The target is flavin reductase from Hoyosellaceae.

Target sequence: MATSDDATTDVPGPAPGKPRAAEPDSLDLFRTAFRRQPAGLAIISANSPEGPVGILSSSVASVGIDPPALSFTISTLSANAQAVRHAPTMVVHLLDAGDLALAQVFAPPGSTRFGPDMQWDRLPSGEPFLTDVATRMHCRAIGHMEVGESVIVAAEVIDVAHSDSHALPLVYTNRAFHVFHEVPIR

Starting minibinder sequence: MKKEELKEKIKEEMKGMVGDGSLGQMADFAYDLAEESDESGEITDADEFAEFAYEQLKEAFPGIDEEEAEKYKKMFKKAWESYKKSKK

Predicted starting complex, target first:
Amino acid sequence: MATSDDATTDVPGPAPGKPRAAEPDSLDLFRTAFRRQPAGLAIISANSPEGPVGILSSSVASVGIDPPALSFTISTLSANAQAVRHAPTMVVHLLDAGDLALAQVFAPPGSTRFGPDMQWDRLPSGEPFLTDVATRMHCRAIGHMEVGESVIVAAEVIDVAHSDSHALPLVYTNRAFHVFHEVPIR
Amino acid sequence: MKKEELKEKIKEEMKGMVGDGSLGQMADFAYDLAEESDESGEITDADEFAEFAYEQLKEAFPGIDEEEAEKYKKMFKKAWESYKKSKK
Repeated sequence: MATSDDATTDVPGPAPGKPRAAEPDSLDLFRTAFRRQPAGLAIISANSPEGPVGILSSSVASVGIDPPALSFTISTLSANAQAVRHAPTMVVHLLDAGDLALAQVFAPPGSTRFGPDMQWDRLPSGEPFLTDVATRMHCRAIGHMEVGESVIVAAEVIDVAHSDSHALPLVYTNRAFHVFHEVPIR
Repeated sequence: MKKEELKEKIKEEMKGMVGDGSLGQMADFAYDLAEESDESGEITDADEFAEFAYEQLKEAFPGIDEEEAEKYKKMFKKAWESYKKSKK
């Protein structure tokens, strides 16, 4: 059976599983909509052969509770993101307003700091984590899905560390960090 | 806008970029950078933009893996082409 000439005589296979670029003006609308979409921020840290790495993510979402699971999306462009992609386990830090300076350290592509002047430690299993962040989740990757030059990672949450924090959430929208407060009920 | 003024504007804007966690955020940034570069009058085509933008990115973020340079330049080139198409 010839491989290349099947495209002209057969109904195409399930092509809808692969994302497609929209028309140019639809792409602009897509970009604008997601630029404005408020996102929570997380730092995802992991081991790599070159040492501890971490990335700032605006894509962490809860997936389910049986098992407890989350997802996040990473780029295939940077070495730090690739290291997180390949790590079997990682720590996901959900950020609040007190974490702004830390978020700014991890926001740039390709930059990660785990030096002696940063407050970090290792879990007993070895994963690096940031000691000053109130909410941390020790995770194990359970699936990866490639979408263009991005990878969606699904992970089971093995353990949660949470200390009391009254800080407001740290939010990202319109390429800026925001601290949102409650809208008063009148 | 002169090239040095463009560089300083881009440097400031890169402070707000969130790049490693999602290609979508970086691609959106690249699109606006293309618009600003085109509007400056100092950048005239996709290849020139890709080189210029990558050099600004590398200067701003020296931890970037040089082996990934072609991937970043490809992203910037696509962003320029998408921006130019949207303005026709």

Every structure and binding outcome described here is a computational prediction, not a measurement.

The first variant changes the binder by Gly24→Gln/Met26→Ile, both in helix 2. Gly24 has no steady contact, while Met26 rests against the target's Pro109. The pair is predicted to bind worse, so the starting design remains the incumbent, the best so far. Gln24 reaches target Phe34, but Ile26 only grazes target Ser75, and binder Asp28 loses a backbone hydrogen bond to target Arg175. These losses may outweigh the gain.

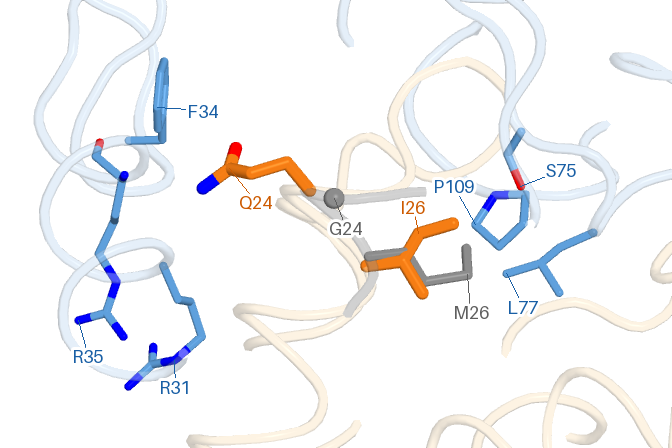
Gly24→Gln/Met26→Ile near target Phe34, Ser75 and Pro109, with old side chains gray, new ones orange and target residues blue. Dashes in these pictures mark polar contacts in a single prediction; the text counts only contacts that most of the models share.

Val18→Met alters a binder loop residue that sits against the target's Leu56 and Tyr172. The modelled interaction gets much weaker, and the mutation is dropped. No reliable pose emerges, so contacts cannot explain why.

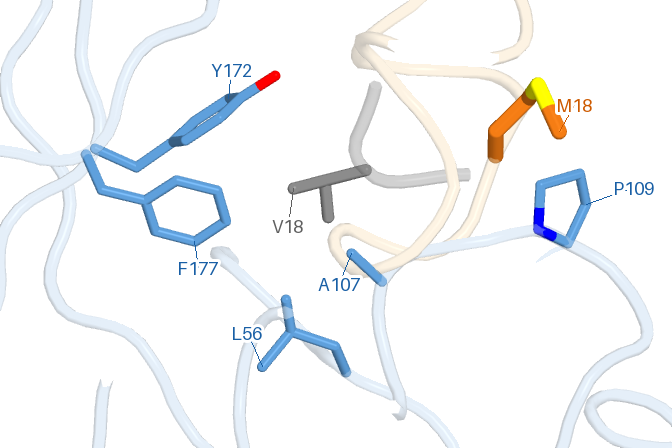
Val18→Met laid onto the incumbent's pose, beside target Leu56 and Tyr172.

Asp28→Lys reverses a charge in helix 2 that forms salt bridges with the target's Arg31, Arg35 and Arg175. This variant is a far poorer predicted binder, and Asp28 stays. Its pose is uncertain, but repulsion between lysine and the arginines is a likely cause.

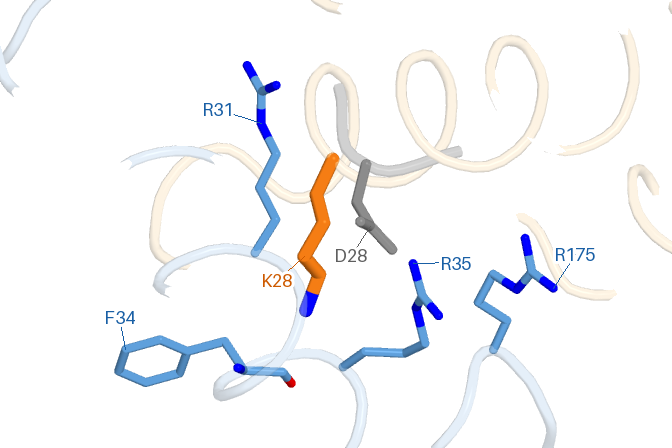
Asp28→Lys among target Arg31, Arg35 and Arg175.

Next comes Met17→Phe/Val18→Met/Asp32→Ser/Glu68→Ile. Met17 touches target Pro109, Val18 touches target Leu56 and Tyr172, Asp32 pairs with the same arginine cluster, and Glu68 brushes target Leu77. The combination is predicted to bind better and becomes the incumbent.

Phe17 keeps the proline contact, and Met18 adds target Leu41 and Ser57 to valine's partners, while Ser32 and Ile68 make only glancing contact. The pose shifts, costing some contacts, including a backbone hydrogen bond between binder Gly21 and target Leu56. Since Met18 fared badly alone, its longer side chain may need this shifted setting, though no single mutation can take the credit.

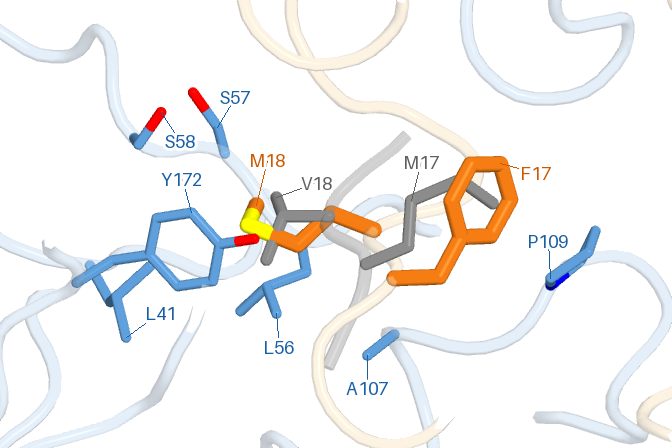
Met17→Phe and Val18→Met with target Leu41, Leu56, Ser57, Pro109 and Tyr172.

Met26→Ile is now tried alone, with the methionine lying against target Leu77 in the new pose. It is predicted to be beneficial and is carried forward. Ile26 keeps that contact, and binder Lys85 picks up target Pro24. A compact, branched side chain may suit the leucine, whereas in the starting design the swap gave up a contact with target Pro109.

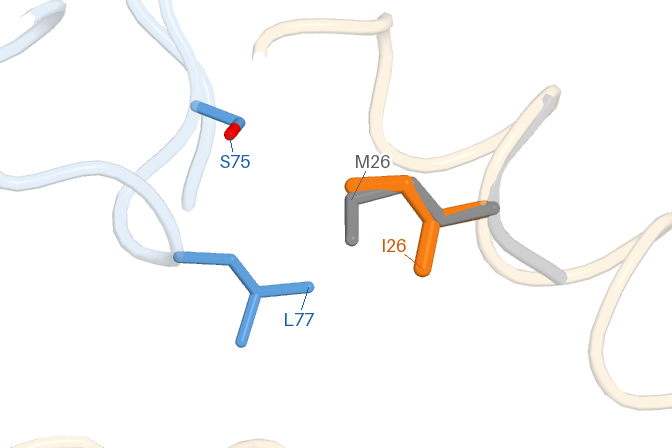
Met26→Ile beside target Ser75 and Leu77.

In Gly24→Gln/Glu81→Lys, the glycine scarcely reaches target Arg31, and Glu81 in helix 4 has no steady partner. The modelled interaction gets stronger, and both mutations join the incumbent. Gln24 lies against the target's Phe30 and Phe34 and hydrogen-bonds to the backbone of its Arg31, although binder Lys85 loses its new packing. Lys81 makes no steady contact, so glutamine filling an empty space is the likelier explanation, but the two are not tested separately.

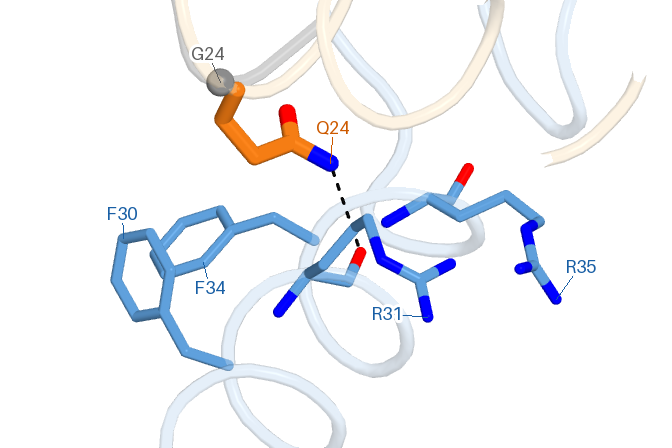
Gly24→Gln with target Phe30, Arg31 and Phe34.

Gly16→Ser adds a side chain in helix 1, where glycine makes a backbone hydrogen bond to target Tyr172. The result is a poorer predicted binder, so glycine is retained. Ser16 keeps that bond, adds one to the backbone of target Arg175 and touches target Phe177. These contacts do not explain the decline; perhaps the backbone here favors glycine's flexibility.

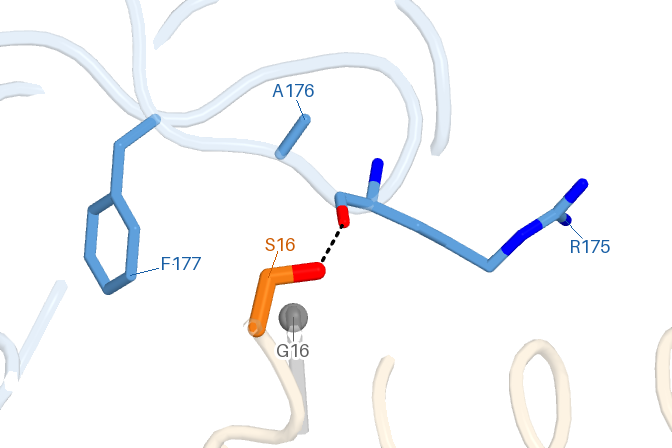
Gly16→Ser near target Arg175, Ala176 and Phe177.

Gln24→Trp/Tyr31→Glu replaces the glutamine at the target's phenylalanines and a tyrosine that leans on target Arg31. It is predicted to bind far worse and is set aside. Trp24 still meets both rings and adds target Arg35, but loses the backbone hydrogen bond. Glu31 forms a salt bridge with target Arg31, yet sits close to the target's own Asp28. The lost bond, the charge repulsion or both could be responsible.

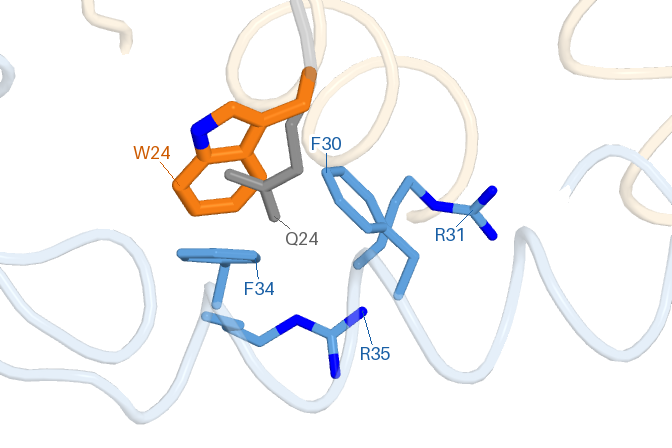
Gln24→Trp with target Phe30, Arg31, Phe34 and Arg35.

Met18→Val/Ala27→Lys shortens the residue nestled among target Leu41, Leu56, Ser57 and Tyr172, and lengthens one that just brushes target Arg31. The pair is predicted to be strongly deleterious, leaving the incumbent in place. Val18 holds only Leu56 and Tyr172 of that pocket. Lys27 gains a salt bridge to target Glu149, but binder Gln24 and Asp28 lose their polar links to target Arg31. An underfilled pocket and a disturbed helix 2 are both plausible costs.

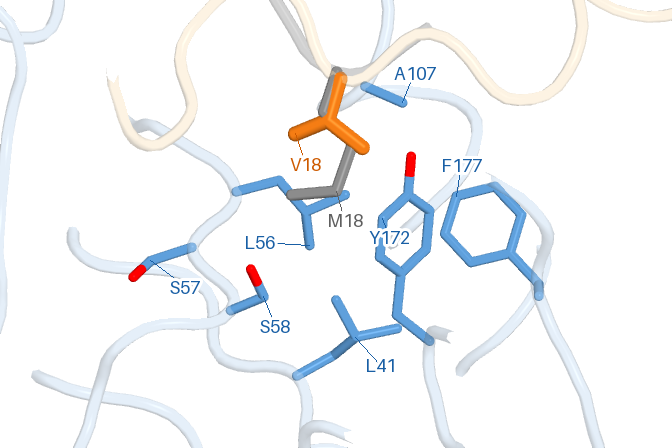
Met18→Val among target Leu41, Leu56, Ser57 and Tyr172.

With Gln25→Tyr/Phe29→Glu, the binder exchanges a glutamine hydrogen-bonded to target Ser58 and a phenylalanine that skims target Arg175. The modelled interaction becomes far weaker, and neither mutation is kept. Tyr25 settles against target Ser58 and Tyr172, and Glu29 forms a salt bridge with the arginine. However, binder Gly16 loses its hydrogen bond and Met18 loses target Leu41 and Ser57, suggesting that the bulky tyrosine may displace the loop.

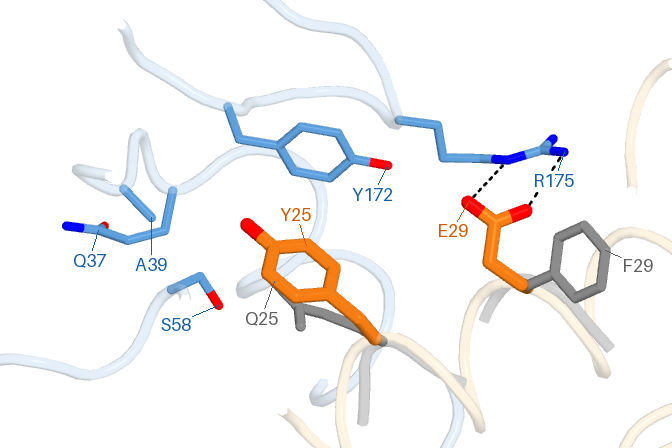
Gln25→Tyr/Phe29→Glu near target Ser58, Tyr172 and Arg175.

Met18→Thr/Tyr31→Gln/Gly63→Glu/Ile68→Met changes the pocket methionine, the tyrosine on target Arg31, and loop residues that lightly touch target Gly110 and Leu77, respectively. This variant is predicted to bind much worse and is discarded. It cannot be placed with confidence. Losing the packing of Met18 and Tyr31 may matter, but the effects cannot be separated.

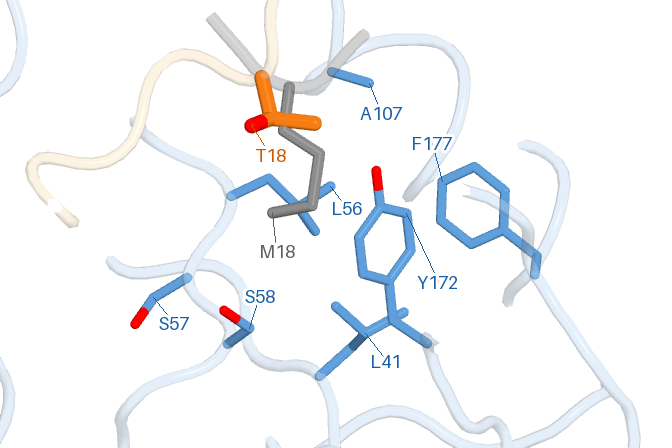
Met18→Thr with target Leu41, Leu56, Ser57 and Tyr172.

Asp28→Trp/Phe29→Gln replaces the aspartate bridging the target's arginines and its neighbor at the edge of target Arg175. A much poorer predicted binder results, and the incumbent stands. There is no dependable pose to inspect, but as with lysine at position 28, removing the negative charge is a likely cause.

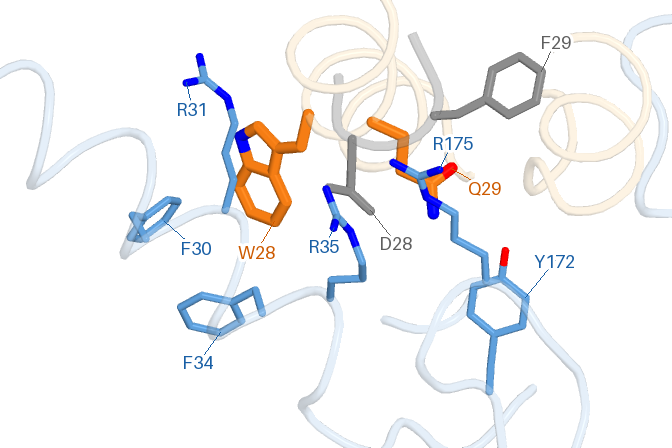
Asp28→Trp/Phe29→Gln beside target Arg31, Arg35 and Arg175.

Gln25→Gly/Phe29→Trp/Tyr72→Phe/Lys85→Ser spans helices 2 and 4. Gln25 bonds to target Ser58 and Tyr72 rests on target Leu77, while Phe29 and Lys85 graze the target's Arg175 and Asp25. The set is predicted to be highly deleterious and is not adopted. Without a trustworthy pose the cause is unclear, though glycine would remove a side-chain hydrogen bond and could loosen helix 2.

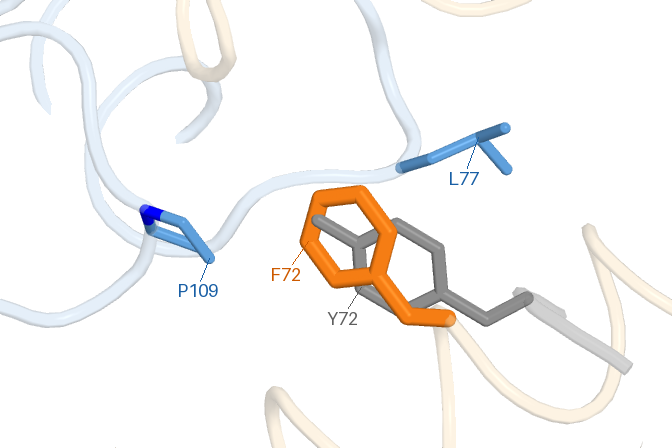
Tyr72→Phe near target Leu77 and Pro109.

Tyr31→Ile puts a branched side chain where the binder's aromatic ring lies on target Arg31. The variant is predicted to bind worse, so tyrosine stays. Ile31 still touches the arginine. Elsewhere, binder Ser32 and Ile68 gain contacts, while Lys71 loses its hydrogen bond to the backbone of target Thr76. A ring may be the better partner for arginine's flat, charged end.

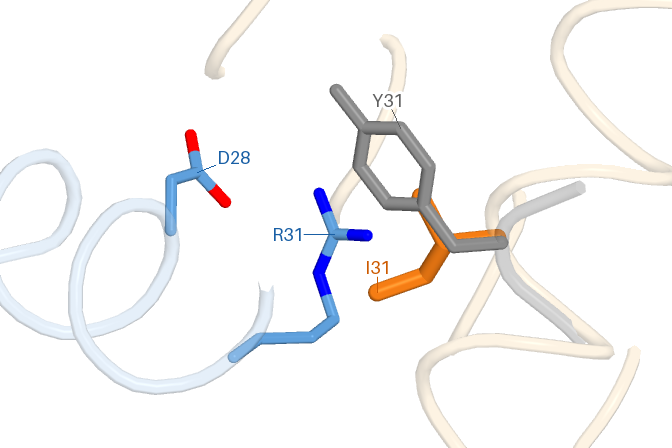
Tyr31→Ile with target Asp28 and Arg31.

Met18→Val, on its own, shortens the side chain touching target Leu41, Leu56, Ser57 and Tyr172. The modelled interaction gets far weaker, and methionine remains. No convincing pose is found, but the comparison isolates this position. The preference is opposite to that of the starting design, suggesting that the best length depends on how the surrounding binder sits.

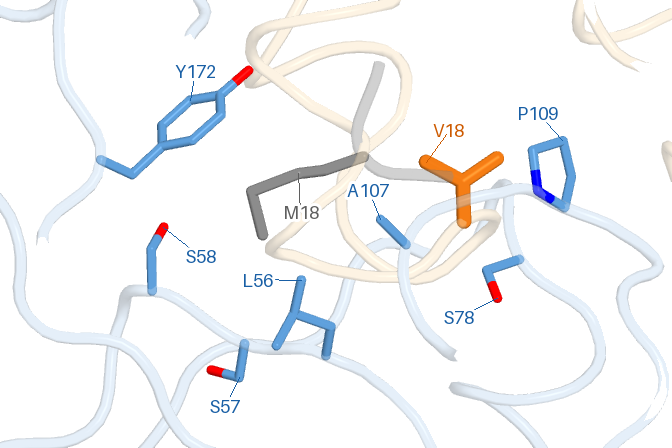
Met18→Val laid onto the incumbent's pose, near target Leu56, Ser57 and Tyr172.

Phe17→Met/Met18→Val restores both starting residues, one against target Pro109 and one in the pocket. It is predicted to bind far worse and is not kept. Met17 still meets the proline, but Val18 falls short of target Leu41 and Ser57, and binder Gly16 loses its bond to target Tyr172. The preference for Met18 therefore seems not to depend on Phe17 alone.

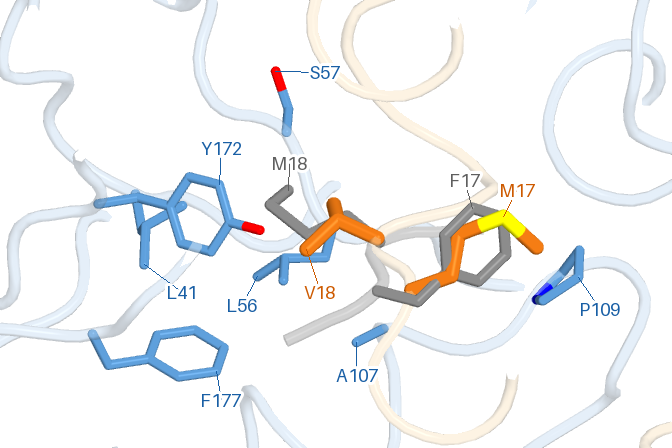
Phe17→Met/Met18→Val with target Leu41, Leu56, Pro109 and Tyr172.

The best design overall carries Met17→Phe/Val18→Met/Gly24→Gln/Met26→Ile/Asp32→Ser/Glu68→Ile/Glu81→Lys. It is predicted to bind far better than the start, with a confidently modelled interface.

Final sequence: MKKEELKEKIKEEMKGFMGDGSLQQIADFAYSLAEESDESGEITDADEFAEFAYEQLKEAFPGIDEEIAEKYKKMFKKAWKSYKKSKK

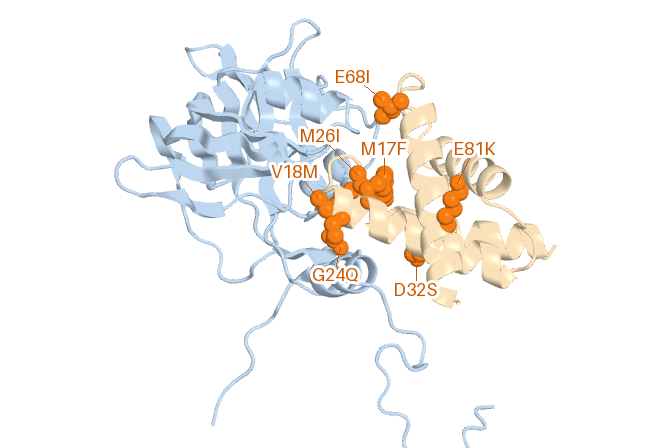
The final complex, with the target pale blue, the binder pale orange and side chains that differ from the start as orange spheres.

Against this target, the predictions favor a closely fitted loop around binder positions 16 to 20. Gly16 and Gly19 make backbone hydrogen bonds to target Tyr172 and Ala107, Phe17 covers target Pro109, and Asp20 engages target Ser78 and Arg113. In the final pose, position 18 wants methionine's long, flexible, nonpolar side chain.

Along helix 2, they favor glutamine at 24 for packing and hydrogen bonding, glutamine at 25 facing target Ser58, a negative charge at 28 for the arginine cluster, and an aromatic ring at 31. Binder Ile26, Lys71, Tyr72 and Met75 supply nonpolar packing around target Leu77, as binder Phe61 and Ile64 do at target Pro109.

The predictions argue against removing the acid at 28, shortening Met18 in this pose, or replacing Gly16 with serine. Less certainly, since they come with other mutations, bulky rings at 24 or 25 and an acid at 31 are also best avoided. An added salt bridge need not improve predicted binding when established contacts are lost, and a mutation disfavored in one pose can be favored in another.